Biochemist: The target is an isochorismatase of siderophore biosynthesis from Alteromonadales, possibly one domain of it: MPLPKNISDPMPREALFINTTDRQFESEPGLSYQWLYDKVQALIEDYELDPEENLLIYGLDSLRMMRLASEFNKLGIRVTFEELGHEPTVVNWWALLQKKQKAIFIG

The starting minibinder is: MSLERRLSEEDRRLRRRIIELFERIYEEFMRTLTSEEKRRILLRARSEFLSFVESLPDVPAKTLRTMLNMQRNFFPELRSGRLRRRRRRRR

In silico complex, binder last:
């Protein structure tokens, strides 16, 4: 039962930090792949999301990507708009988020 | 039930082609140092987009709108009309 204790506190940055590797902590409720998929699906309202497709195909614009970057940063995952714009697919974004979470642990 | 929300393969292919076109032109734009050459590259981006769209009969309105958004995302200068030629009334 991998219930995240960090979801109940106002400062979840340190609670997201327990992950020493991705072996045991990949699927936290607030940062799951499904959460990312659903977040992006809501942005491309008119289309069924293909997680491997370049999101620009759906008409995703720079304003929405900047807002996503801001949301990830509020969760303690430091991504830039430029990093999100490079090969923007859900699969690549998920890999980027996971990489950033591991980097928080290492410094 | 969700067939209208799925991009047909033809529509995907068209959108990928225009993204690849804009990416190539954008790379050239970023490598170019002079304002005059940058302006010419932006005009070419507009021209090549128009030619591409004109070659496509019966493009769905949603697809065309998405392609216009792509152009504006890659080349925001085209959104502002800064590349318009001087008007004839200007002497």

Structural biologist: Every structure and effect here is computed, with each outcome resting on a model's assessment of the interface rather than a measurement.

Biochemist: Is changing the binder's asparagine 73 to aspartate beneficial, detrimental or neutral?

Structural biologist: Detrimental, by prediction. This adds negative charge to helix 3, but neither version docks convincingly, so contacts offer no explanation.

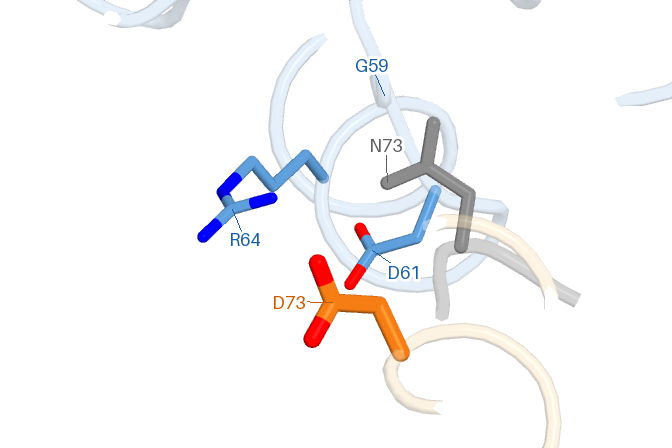
Asparagine 73 to aspartate near target Gly59, Asp61 and Arg64, with old side chains gray, new ones orange and target residues blue. Dashes in these pictures mark polar contacts in a single prediction; only those that persist from model to model count as bonds in the text.

Biochemist: Do glutamate 4 to arginine and arginine 6 to lysine together improve binding?

Structural biologist: Yes, predicted binding goes up, making this the current lead. A defined pose appears, with Arg4 in the binder's N-terminal loop against target Gln41, Tyr47 and Glu48, and Lys6 against Glu48. Added positive charge plausibly suits this acidic stretch, though neither substitution is isolated.

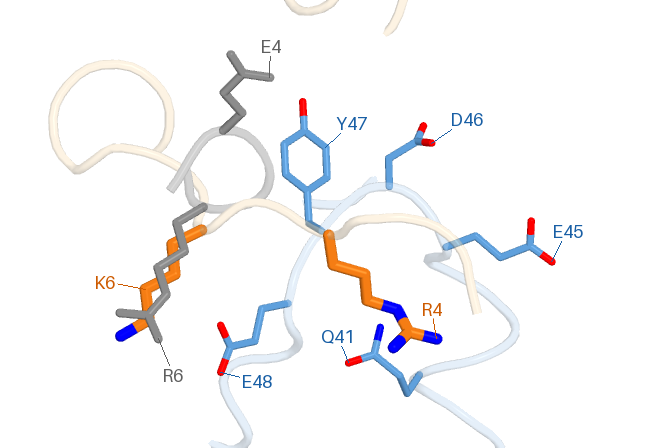
Glutamate 4 to arginine and arginine 6 to lysine, with target Gln41, Tyr47 and Glu48.

Biochemist: Does leucine 7 to tyrosine weaken binding?

Structural biologist: Yes, it is predicted to be much weaker. The loop's Leu7 nestles against target Tyr47, Ile57 and Tyr58, whereas the variant has no reliable placement. The larger, more polar ring may not fit.

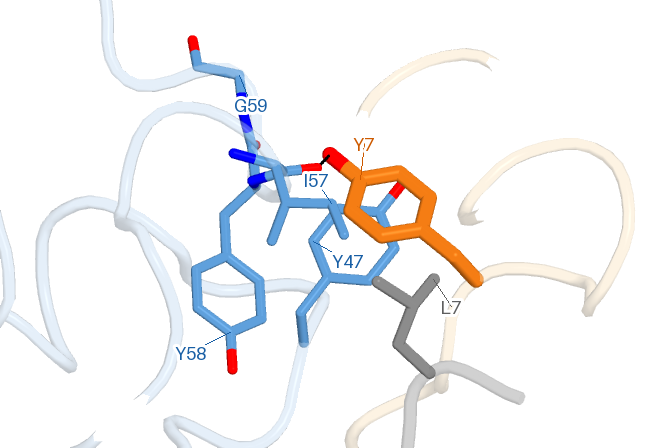
Leucine 7 to tyrosine, with target Tyr47, Ile57 and Tyr58.

Biochemist: Is binding preserved, improved or reduced by arginine 15 to tyrosine with lysine 62 to serine?

Structural biologist: Greatly reduced in the model, with docking uncertain. In the current lead, Arg15 on helix 1 hydrogen-bonds to target Tyr47 and the Ile57 backbone, while Lys62 on helix 3 forms a salt bridge with target Asp46. Either loss could matter.

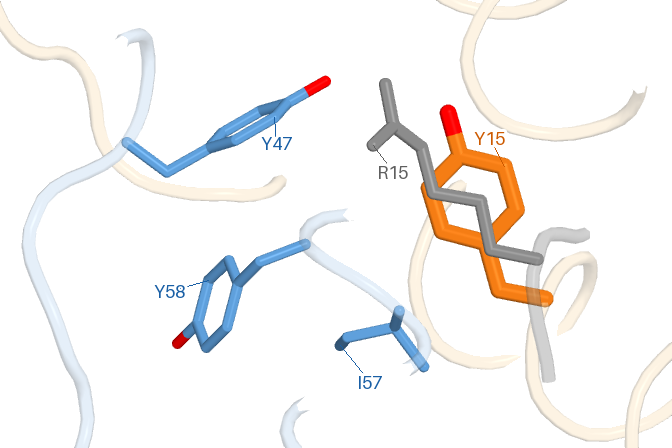
Arginine 15 to tyrosine, with target Tyr47, Ile57 and Tyr58.

Biochemist: How would you classify leucine 7 to tyrosine plus arginine 15 to valine?

Structural biologist: Strongly detrimental to predicted affinity, with no settled pose. Valine cannot make Arg15's side-chain hydrogen bonds, but Tyr7 is disruptive alone, so valine's share is unknown.

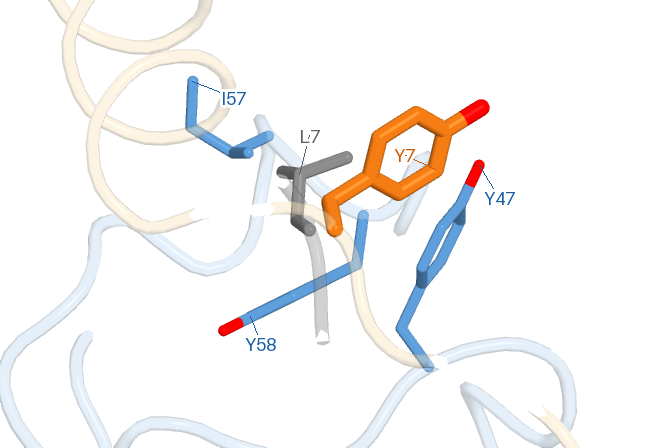
Leucine 7 to tyrosine, with target Tyr47, Ile57 and Tyr58.

Biochemist: Which label fits methionine 70 to serine?

Structural biologist: Detrimental, as computed. Met70 on helix 3 rests on target Ile57, while serine touches Gly59 instead. Binder Arg12 also loses its salt bridge to target Asp50, and Lys62 its contact with target Tyr47. Removing hydrophobic bulk may loosen the wider interface.

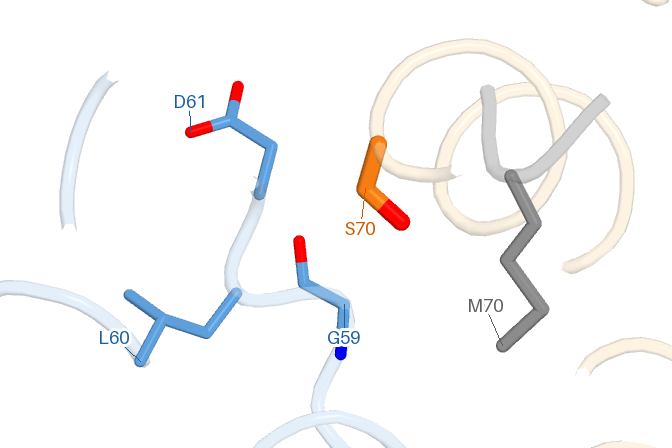
Methionine 70 to serine, with target Gly59, Leu60 and Asp61.

Biochemist: Does arginine 15 to proline help?

Structural biologist: No, predicted binding is far worse, and the pose becomes unreliable. Proline gives up the hydrogen bonds to target Tyr47 and Ile57, and may also distort helix 1.

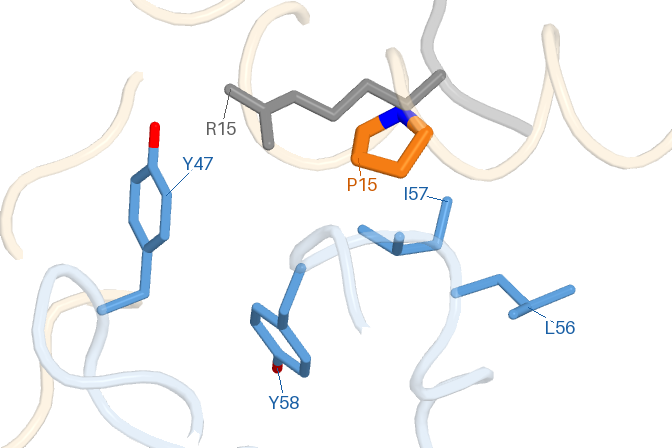
Arginine 15 to proline, with target Tyr47, Leu56, Ile57 and Tyr58.

Biochemist: Does arginine 15 to leucine with methionine 70 to lysine make a weaker binder?

Structural biologist: Yes, much weaker by prediction, without a convincing pose. Both original residues touch target Ile57. Leucine lacks arginine's hydrogen-bonding tip and lysine brings charge to a nonpolar contact, so either could be responsible.

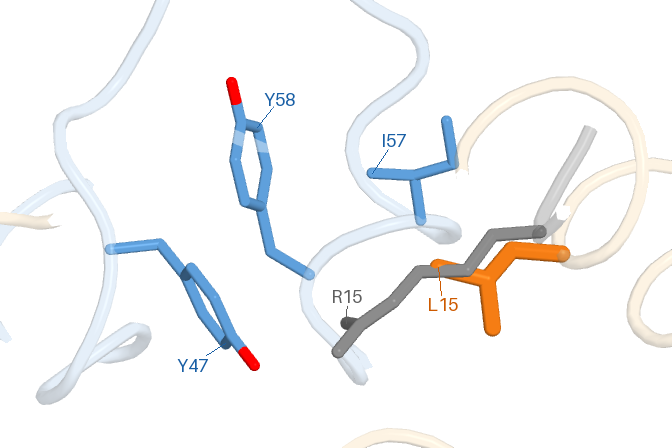
Arginine 15 to leucine, with target Tyr47, Ile57 and Tyr58.

Biochemist: What happens to binding with methionine 70 to leucine?

Structural biologist: It improves in the model, and this becomes the current lead. The contact shifts from target Ile57 to Leu56. Leucine stays hydrophobic but is branched and less flexible, which may fit this patch better.

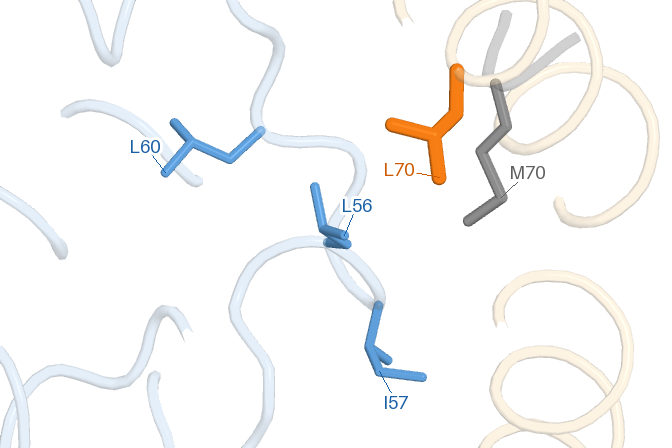
Methionine 70 to leucine, with target Leu56, Ile57 and Leu60.

Biochemist: On this background, is asparagine 73 to aspartate enhancing, neutral or detrimental?

Structural biologist: Enhancing, by prediction, so it is carried forward. Aspartate keeps asparagine's contacts with target Asp61 and Ser62 and adds hydrogen bonds to Ser62's side chain and backbone. The same substitution hurts the starting design, so its benefit may require an established pose.

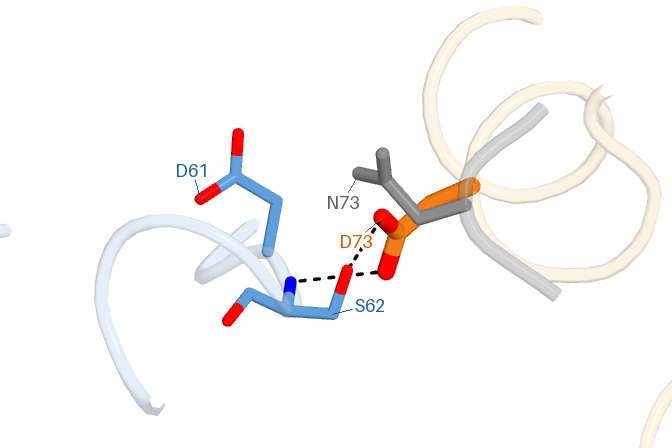
Asparagine 73 to aspartate, with target Asp61 and Ser62.

Biochemist: How would you label arginine 4 to leucine with lysine 62 to leucine?

Structural biologist: Highly detrimental in the prediction, which finds no dependable docking. Both original residues contact target Asp46 and Tyr47. Two leucines remove positive charge there, including Lys62's salt bridge, though their effects cannot be separated.

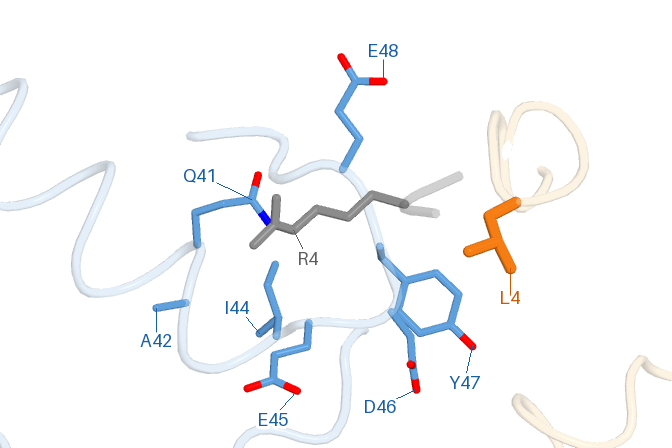
Arginine 4 to leucine, with target Gln41, Asp46, Tyr47 and Glu48.

Biochemist: Is binding better with arginine 16 to glutamine and lysine 62 to glutamate?

Structural biologist: No, it is predicted to be far worse, with the placement unresolved. Salt bridges are lost from Arg16 on helix 1 to target Glu53, and from Lys62 to target Asp46, which glutamate would probably repel.

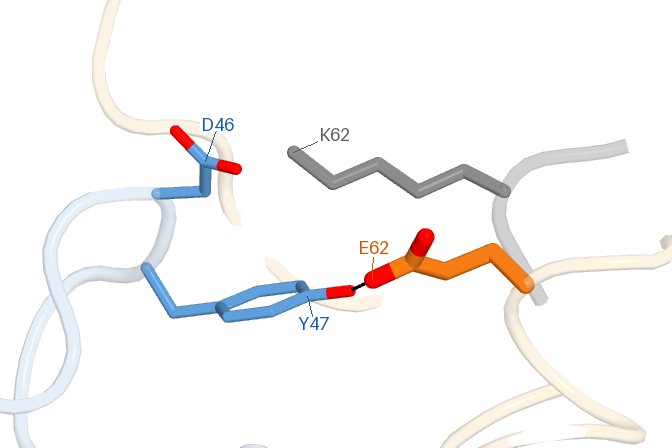
Lysine 62 to glutamate, with target Asp46 and Tyr47.

Biochemist: Do arginine 5 to leucine and aspartate 73 to proline weaken it?

Structural biologist: Yes, modelled binding drops sharply and no clear pose remains. Arg5 bonds backbone to backbone with target Asp46 and Glu48, which leucine could also do. Proline sacrifices the hydrogen bonds to target Ser62 and may bend helix 3, making it the likelier, though unproven, cause.

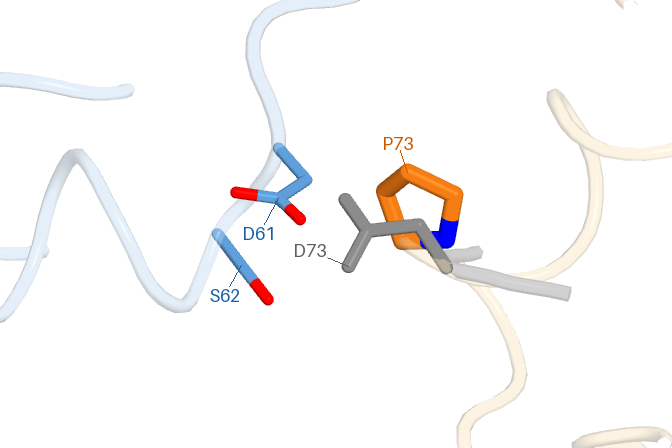
Aspartate 73 to proline, with target Asp61 and Ser62.

Biochemist: Does binding survive isoleucine 19 to glutamate with threonine 66 to asparagine?

Structural biologist: It is greatly reduced by prediction, and docking is doubtful. Ile19 on helix 1 covers target Leu56 and Ile57, while Thr66 on helix 3 only grazes Ile57 and Gly59. I suspect the charge against that greasy patch, but both substitutions arrive together.

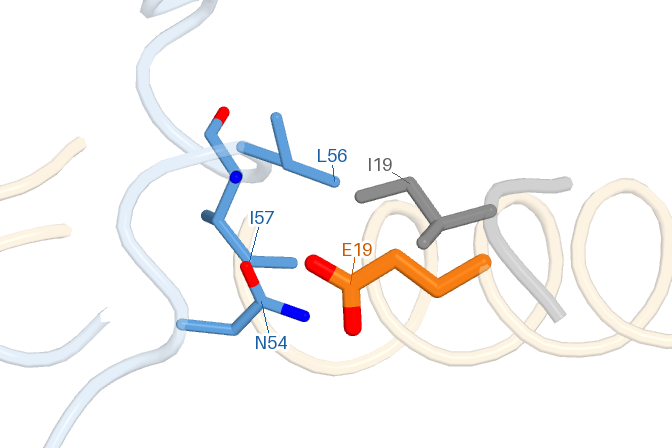
Isoleucine 19 to glutamate, with target Asn54, Leu56 and Ile57.

Biochemist: How would you classify aspartate 73 to glutamate?

Structural biologist: Detrimental to computed affinity. Glutamate retains both hydrogen bonds to target Ser62 and reaches target Met1, but its charge lies near target Asp61. Repulsion or the longer, floppier side chain may be the cost.

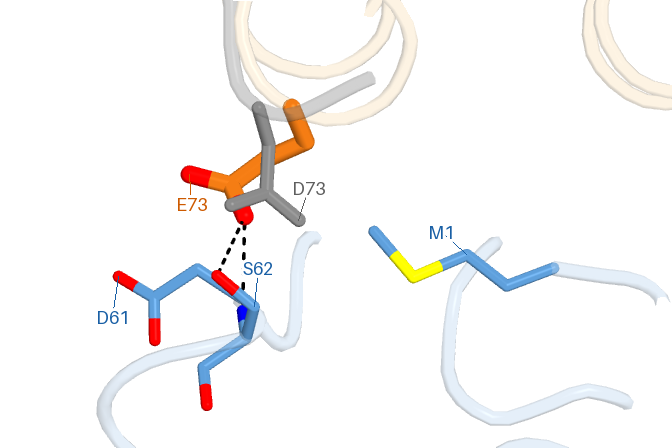
Aspartate 73 to glutamate, with target Met1, Asp61 and Ser62.

Biochemist: Is arginine 5 to glutamate with aspartate 73 to phenylalanine beneficial, detrimental or neutral?

Structural biologist: Very detrimental, as modelled. Glu5 keeps the backbone bonds but brings negative charge to an acidic loop. Phe73 touches target Leu56, Ser62, Met65 and Phe81, yet loses the Ser62 hydrogen bonds, and binder Lys62 leaves target Tyr47. The added packing apparently cannot compensate.

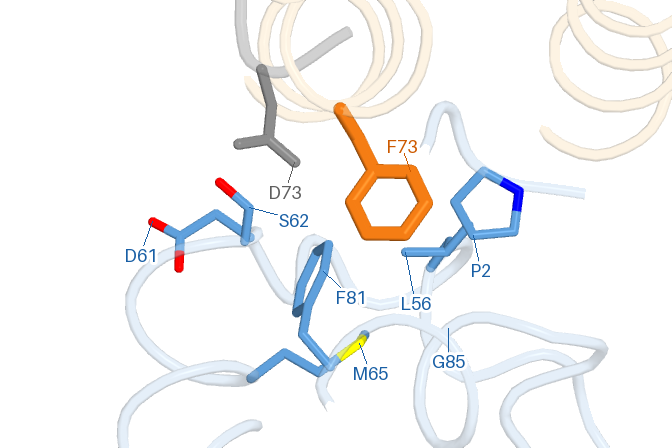
Arginine 5 to glutamate is paired with the substitution shown, aspartate 73 to phenylalanine, near target Leu56, Ser62, Met65 and Phe81.

Biochemist: Do methionine 1 to proline and leucine 50 to aspartate improve binding?

Structural biologist: Yes, predicted binding rises, and this variant becomes the current lead. Neither binder position, at the N-terminus or on helix 2, steadily touches the target before or after, so contacts leave the gain unexplained.

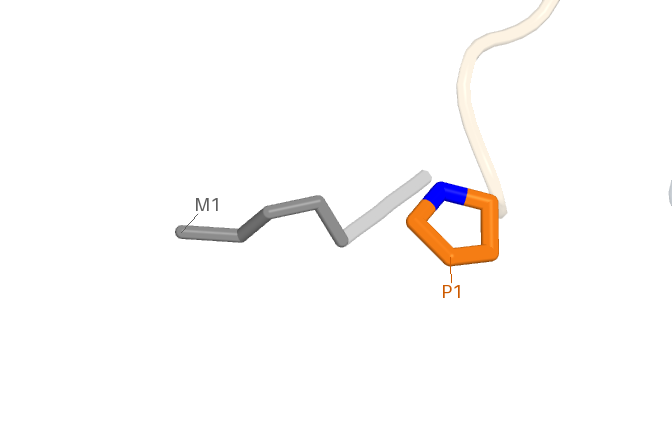
Methionine 1 to proline, with no target residue close enough to draw.

Biochemist: Is the binder weaker with arginine 4 to asparagine and aspartate 73 to methionine?

Structural biologist: Yes, far weaker by prediction. Arg4 spans target Gln41, Asp46, Tyr47 and Glu48, whereas the shorter asparagine just brushes Glu48. Met73 reaches target Leu56 but loses the Ser62 hydrogen bonds. Both losses may contribute.

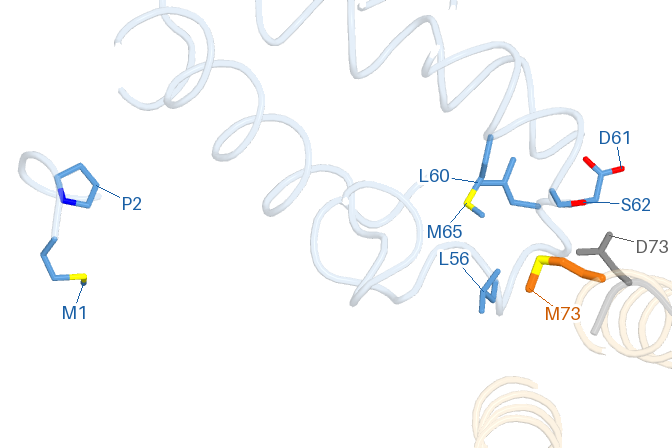
Aspartate 73 to methionine, with target Leu56, Asp61 and Ser62.

Biochemist: Which design is best overall?

Structural biologist: The one carrying Pro1, Arg4, Lys6, Asp50, Leu70 and Asp73, with a confidently modelled interface and far better predicted binding than the start: PSLRRKLSEEDRRLRRRIIELFERIYEEFMRTLTSEEKRRILLRARSEFDSFVESLPDVPAKTLRTMLNLQRDFFPELRSGRLRRRRRRRR

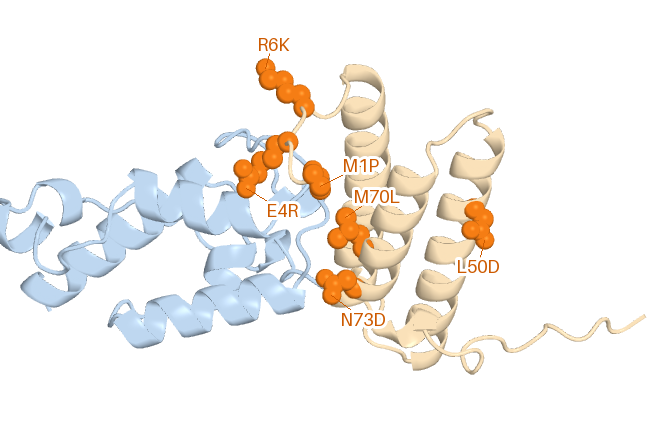
The final complex, target pale blue and binder pale orange, with side chains that differ from the start as orange spheres.

Biochemist: What does this target want from a binder?

Structural biologist: The predictions favor positive side chains along its acidic surface: binder Arg4, Lys6 and Lys62 around target Asp46 and Glu48, and binder Arg12 and Arg16 toward target Asp50 and Glu53. Binder Arg5 adds backbone pairing, and Arg15 hydrogen-bonds to target Tyr47 and Ile57. Much of this evidence comes from paired substitutions.

They also favor nonpolar cover, from binder Leu7 on target Tyr47 and Tyr58, and from binder Ile19, Leu70 and Phe74 around target Leu56. Position 73 does best with a short hydrogen-bond acceptor, aspartate, facing target Ser62, despite nearby Asp61.

They argue against removing those positive charges, placing tyrosine at 7 or proline in the contacting helices, making 19 or 70 polar, and lengthening 73 or trading its hydrogen bonds for hydrophobic bulk.